Designing a minibinder for anhydro-N-acetylmuramic acid kinase

Our target is anhydro-N-acetylmuramic acid kinase from Bacillota, and our binder is a 70-residue miniprotein.

Target sequence: MKIETDRLLLRKHRIEDYERFWGMITDPIAKRFTGGVTSLTYEQRFKLFCEDCSTPYSEDRIEFAVVEKSSMMYIGYCGCRASKELGGYELFYGYCRDSWGKGYGFEAADSAVAFFFEQMGIDRLVAASDKENIATVRILNRLGFKFIEQVNIDRLGVVDKCELHKQEYRRSR

Starting binder: MRVKDMTADEVARARRKVARDYPEFAAALLRPVTGKSLEEQLDFLIHVVKVTLAQKGITVDDDNVRVELD

Predicted starting complex, target first:
Amino acid sequence: MKIETDRLLLRKHRIEDYERFWGMITDPIAKRFTGGVTSLTYEQRFKLFCEDCSTPYSEDRIEFAVVEKSSMMYIGYCGCRASKELGGYELFYGYCRDSWGKGYGFEAADSAVAFFFEQMGIDRLVAASDKENIATVRILNRLGFKFIEQVNIDRLGVVDKCELHKQEYRRSR
Amino acid sequence: MRVKDMTADEVARARRKVARDYPEFAAALLRPVTGKSLEEQLDFLIHVVKVTLAQKGITVDDDNVRVELD
């Protein structure tokens, strides 16, 4: 299961992605709006990462590794998961800081959203964002997400909940 | 040789060998082990070797995890 864009490849995570993944999840700037840095050791999180790599995708969770095609460098993740906290299929993503500012976040998310709607039988996505996370607000607005309500969830605190329905989605050209 | 029976020097050799044989684990296996107990080093090496075997469809108990040293 792969998605290809002009500059990106979305694929299942591989073991070799871990080093850059670890750098991202231990970067307090990169993790500021997604619950902060992990409390796990490198080895503890590696064990979970290996389990994730060997776990088949399911309708409850799909998480792509996002790879820059020109370098084949891992730059982050993008996916969706069933979320009781948000009451729907939650779009989620995160990117290595050295890859910010290149439009990759939108390019990956737009291709993933199209895949979720067209190939996975999903009719509605939800997302949570901190209003101070300007980059995420811009990506969600470009995708067509609309604000629903402010919610308080244990892992993120107070965030804006928004949604996108398949019938209102306009794939970028 | 069974990983559970290794000394620290044997673990160091085994980590280098497995990193050479499985480049996808090299970053993890070539990290410094300063401050890690022998038990922690054994546990991690056992885990990595079990993952390499699982990629080939092989499941083993921790006690049966082996690496042949050079």

The site is a helical surface of the target, where I15, Y42, F46 and C50 offer largely nonpolar packing among the charged E16, E19, E43, K47 and E51. The binder meets it with helices 2 and 3 and the loop between them. Each mutant is built on, and compared with, the best design so far, which we call the baseline. All structures and binding outcomes here are computer predictions, not measurements.

D to V at position 43 and F to L at position 44, both in binder helix 3: keep or toss?

Result: Toss; predicted binding is far worse. Binder D43 forms a salt bridge with target K47, and binder F44 rests against target E43 and F46. The mutant gives up both charge and ring and cannot be placed reliably on the target. Either loss could be responsible.

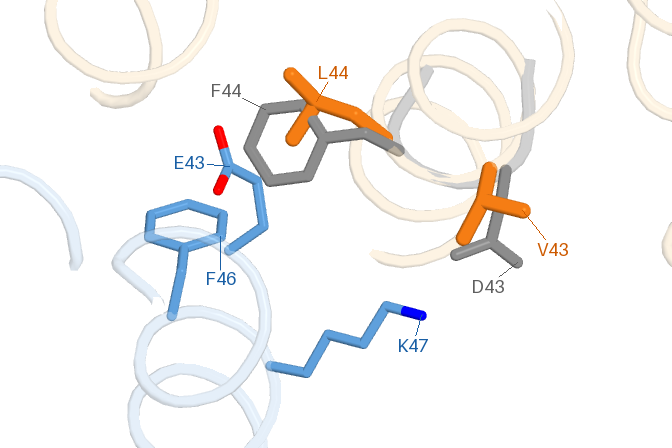
D to V at 43 and F to L at 44, laid onto the baseline pose, with old side chains gray, new ones orange and target E43, F46 and K47 blue. Each close-up shows one of several predicted models, with close polar atoms joined by dashes; the description keeps to bonds found in a majority of the models.

Will H to F at position 47, in helix 3, let the binder engage the target more strongly?

Result: Yes, it is predicted to bind more strongly, and becomes the baseline. Histidine touches target F46 and K47; phenylalanine touches K47 and C50, while binder V51 loses contact with C50. A nonpolar ring probably better suits the cysteine and the lysine's hydrocarbon stem.

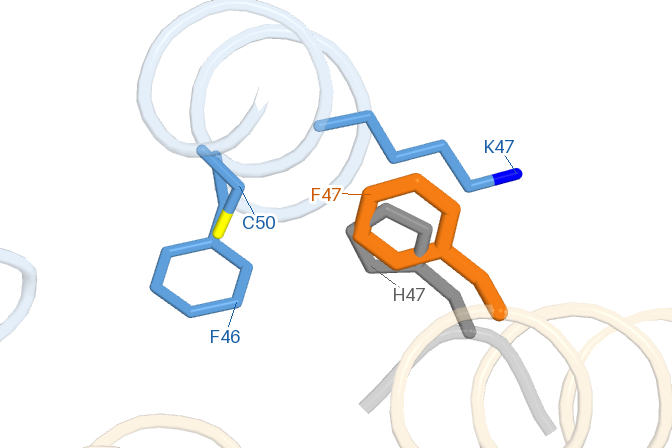
H to F at position 47, with target F46, K47 and C50.

A colleague thinks A to E at position 27, in helix 2, weakens binding. Do you agree?

Result: The prediction agrees, so alanine stays. Both residues contact target E19, but glutamate brings a negative charge close to another. Repulsion, added bulk or both may explain the loss.

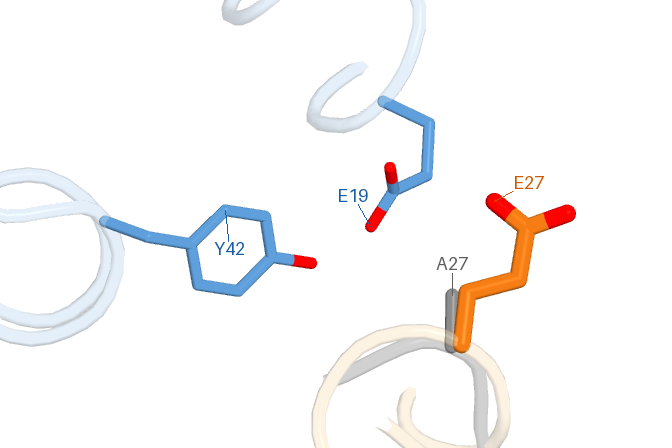
A to E at position 27, with target E19 and Y42.

V to Y at position 51, in helix 3: keep or toss?

Result: Keep; predicted binding improves, giving a new baseline. Valine has no lasting contact here. Tyrosine reaches target I15, C50 and S54 and hydrogen-bonds to the backbone of C50, apparently spanning a gap that valine cannot.

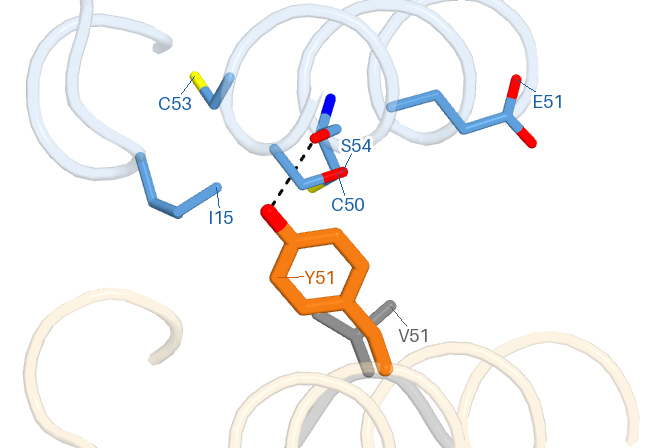
V to Y at position 51, with target I15, C50 and S54.

Will R to S at loop position 31, together with F to Y at position 47, strengthen the binder's hold?

Result: No, the predicted hold is far weaker. In the baseline, binder R31 lies against target Y42, and binder F47 against target F46, K47 and C50. The mutant shortens one side chain and adds a hydroxyl to the other. No dependable pose emerges, and we cannot separate the two effects.

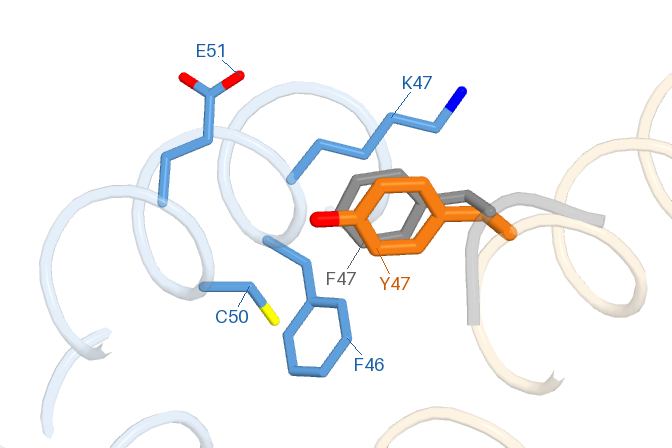
F to Y at position 47, with target F46, K47, C50 and E51.

Is my colleague right that Y to M at position 51 makes a poorer binder?

Result: Yes, modelled binding is weaker. Methionine keeps the contact with target C50 but loses I15, S54 and the backbone hydrogen bond. Tyrosine's broad ring and hydroxyl seem to supply what a flexible chain lacks.

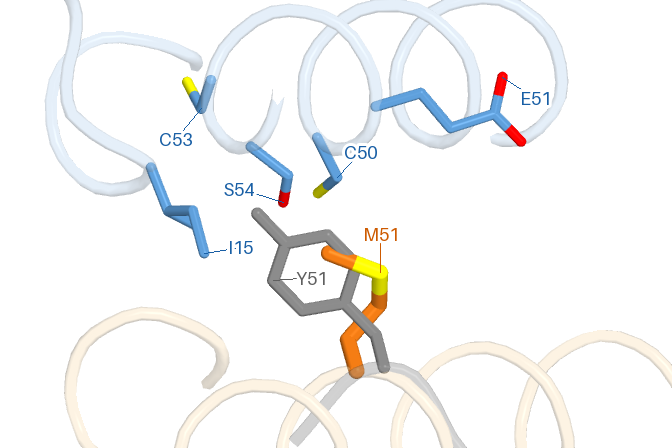
Y to M at position 51, with target I15, C50 and S54.

F to D at position 44: keep or toss?

Result: Toss; computed binding worsens greatly, leaving no trustworthy pose. The binder loses the ring that covers target E43 and F46. Aspartate would offer little to that phenylalanine and would probably repel the glutamate.

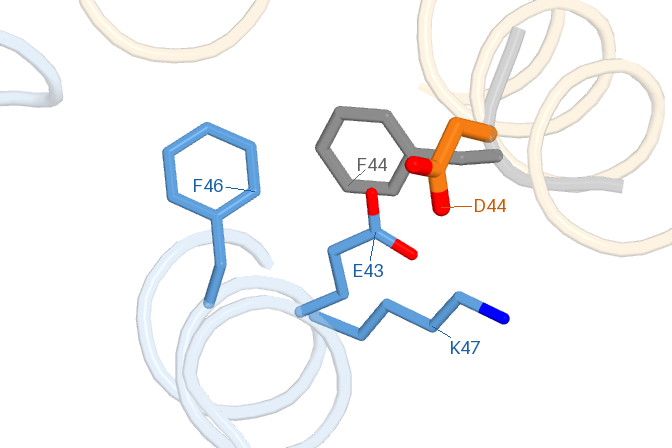
F to D at position 44, laid onto the baseline pose, with target E43, F46 and K47.

Will K to M at loop position 36, with T to I at position 52 in helix 3, let the binder engage more strongly?

Result: Yes, more strongly in the prediction, and both substitutions join the baseline. Methionine lies against target E43, as lysine does, while neither residue at position 52 makes steady contact. Both changes add hydrophobic character, but the contacts do not explain the gain or show which one matters.

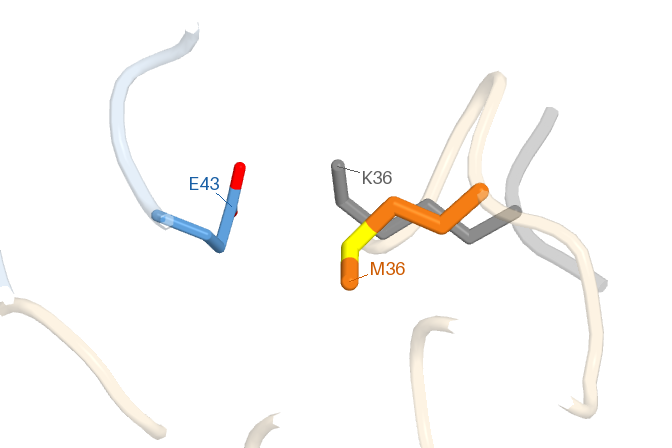
K to M at position 36, with target E43.

My colleague expects poorer binding from E to F at position 24, in helix 2, plus R to I at position 31. What is your opinion?

Result: Predicted binding is indeed poorer, by a wide margin. Binder E24 touches target I15, and binder R31 touches target Y42. Hydrophobic replacements might seem suited to those partners, yet the mutant has no reliable pose, so the cause stays open.

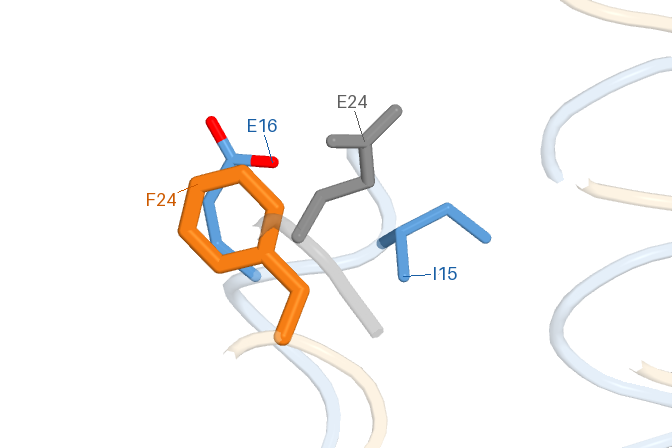
E to F at position 24, with target I15 and E16.

F to W at position 47: keep or toss?

Result: Either; predicted binding is about the same, and the baseline retains phenylalanine. Tryptophan keeps target K47 and C50 and adds E51, while binder R31 gains a salt bridge to target E43. Extra contacts need not bring extra benefit.

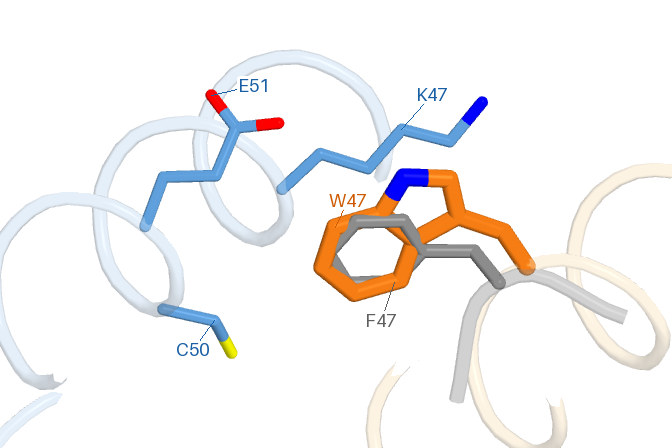
F to W at position 47, with target K47, C50 and E51.

Will D to M at position 43 tighten the binder's grip?

Result: No, the modelled grip is weaker. Aspartate's salt bridge to target K47 disappears, and methionine finds no steady partner. This single substitution suggests that the charge pair contributes.

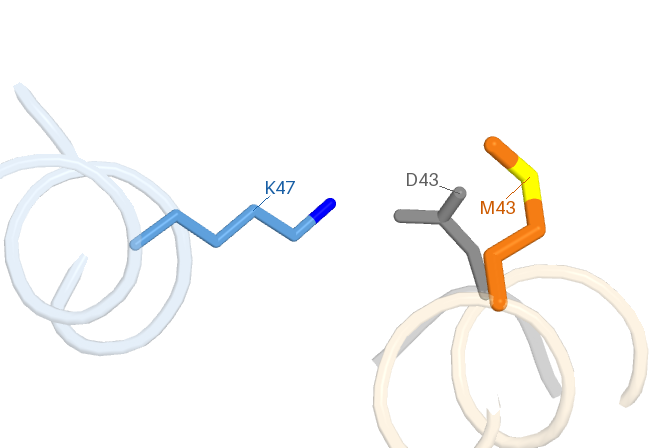
D to M at position 43, with target K47.

Is it true, as my colleague suspects, that E to Q at position 24 weakens binding?

Result: No, predicted binding is comparable, and glutamate stays. Glutamine preserves the contact with target I15 and also touches E16. The negative charge at this binder position appears dispensable.

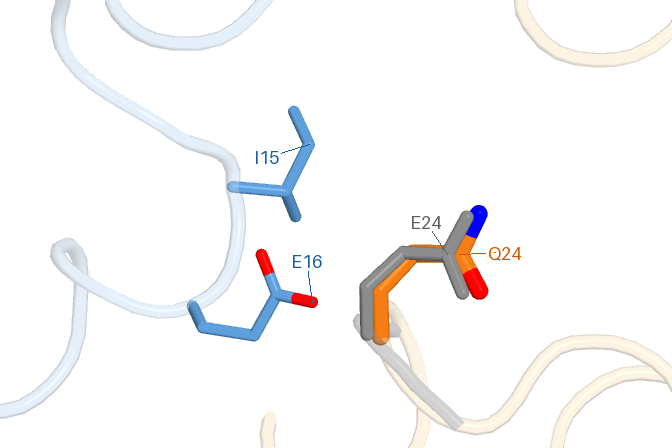
E to Q at position 24, with target I15 and E16.

M to F at position 36: keep or toss?

Result: Toss; binding is expected to worsen. Methionine settles against target E43, whereas phenylalanine only grazes it. A flexible chain may reach from this loop more easily than a rigid ring.

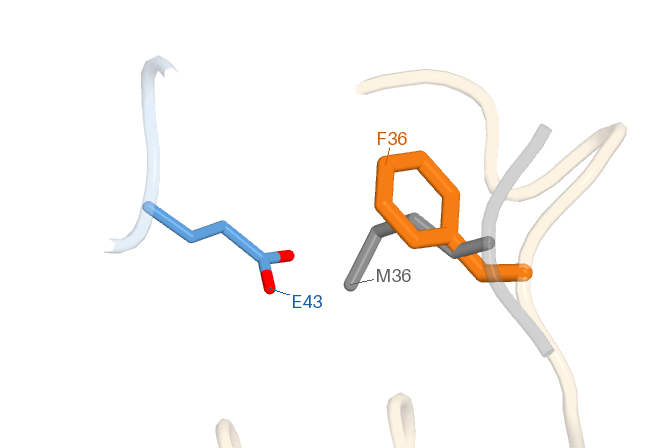
M to F at position 36, with target E43.

Will A to V at position 27 let the binder engage more strongly?

Result: No, less strongly, by prediction. Valine touches target E19 just as alanine does, so the contacts offer no explanation. Since uncharged valine and charged glutamate both lose ground, this position may favor a small residue, or alanine's strong preference for helices.

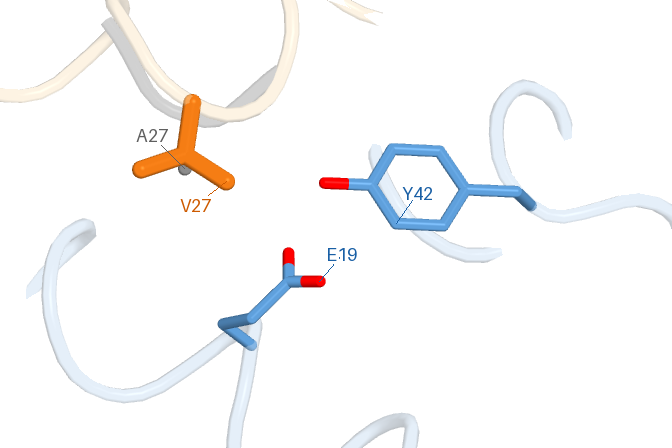
A to V at position 27, with target E19 and Y42.

My colleague thinks A to K at position 27, with F to Y at position 47, gives a poorer binder. Would you agree?

Result: Yes, computed binding is weaker. Lysine touches target E19 without forming a salt bridge. Tyrosine keeps target K47 and C50 and adds hydrogen bonds to E51 and the K47 backbone. Losing alanine may be the cost again, but neither substitution is tested alone.

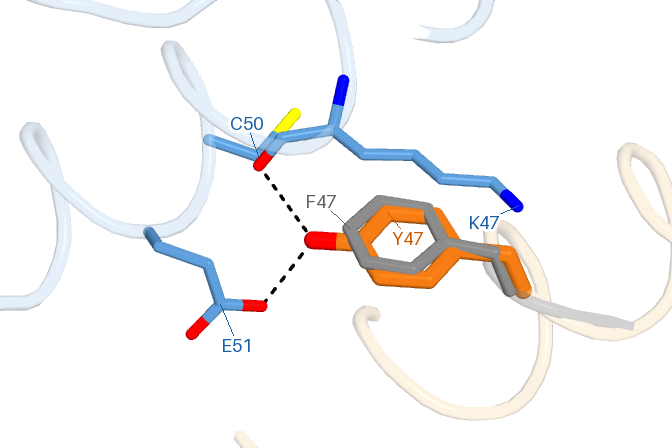
F to Y at position 47, with target K47, C50 and E51.

The best design therefore carries K to M at position 36, H to F at 47, V to Y at 51 and T to I at 52. It is predicted to bind far better than the start, with a confidently modelled interface.

Final binder: MRVKDMTADEVARARRKVARDYPEFAAALLRPVTGMSLEEQLDFLIFVVKYILAQKGITVDDDNVRVELD

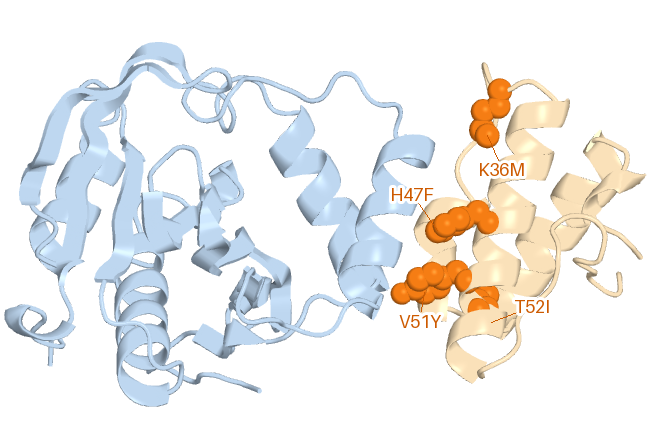
The final complex, with the target pale blue, the binder pale orange and the substituted side chains as orange spheres.

What does this target want from a binder? The predictions favor an aromatic face on helix 3: F44 against target E43 and F46, phenylalanine or tryptophan at 47 against target K47 and C50, and Y51 reaching target I15, S54 and the C50 backbone. Beside these, they favor binder D43 paired with target K47.

On helix 2, they favor alanine at 27 and accept glutamate or glutamine at 24. Binder F25 and A28, never varied, together cover target I15, Y42 and F46. In the loop, M36 is favored together with helix 3's I52. Binder R31 seems worth retaining, since both mutants lacking it fare far worse, although each carries another substitution.

The predictions argue against larger residues at binder position 27, phenylalanine at 36, methionine at 51, and removing the acid at 43 or the ring at 44.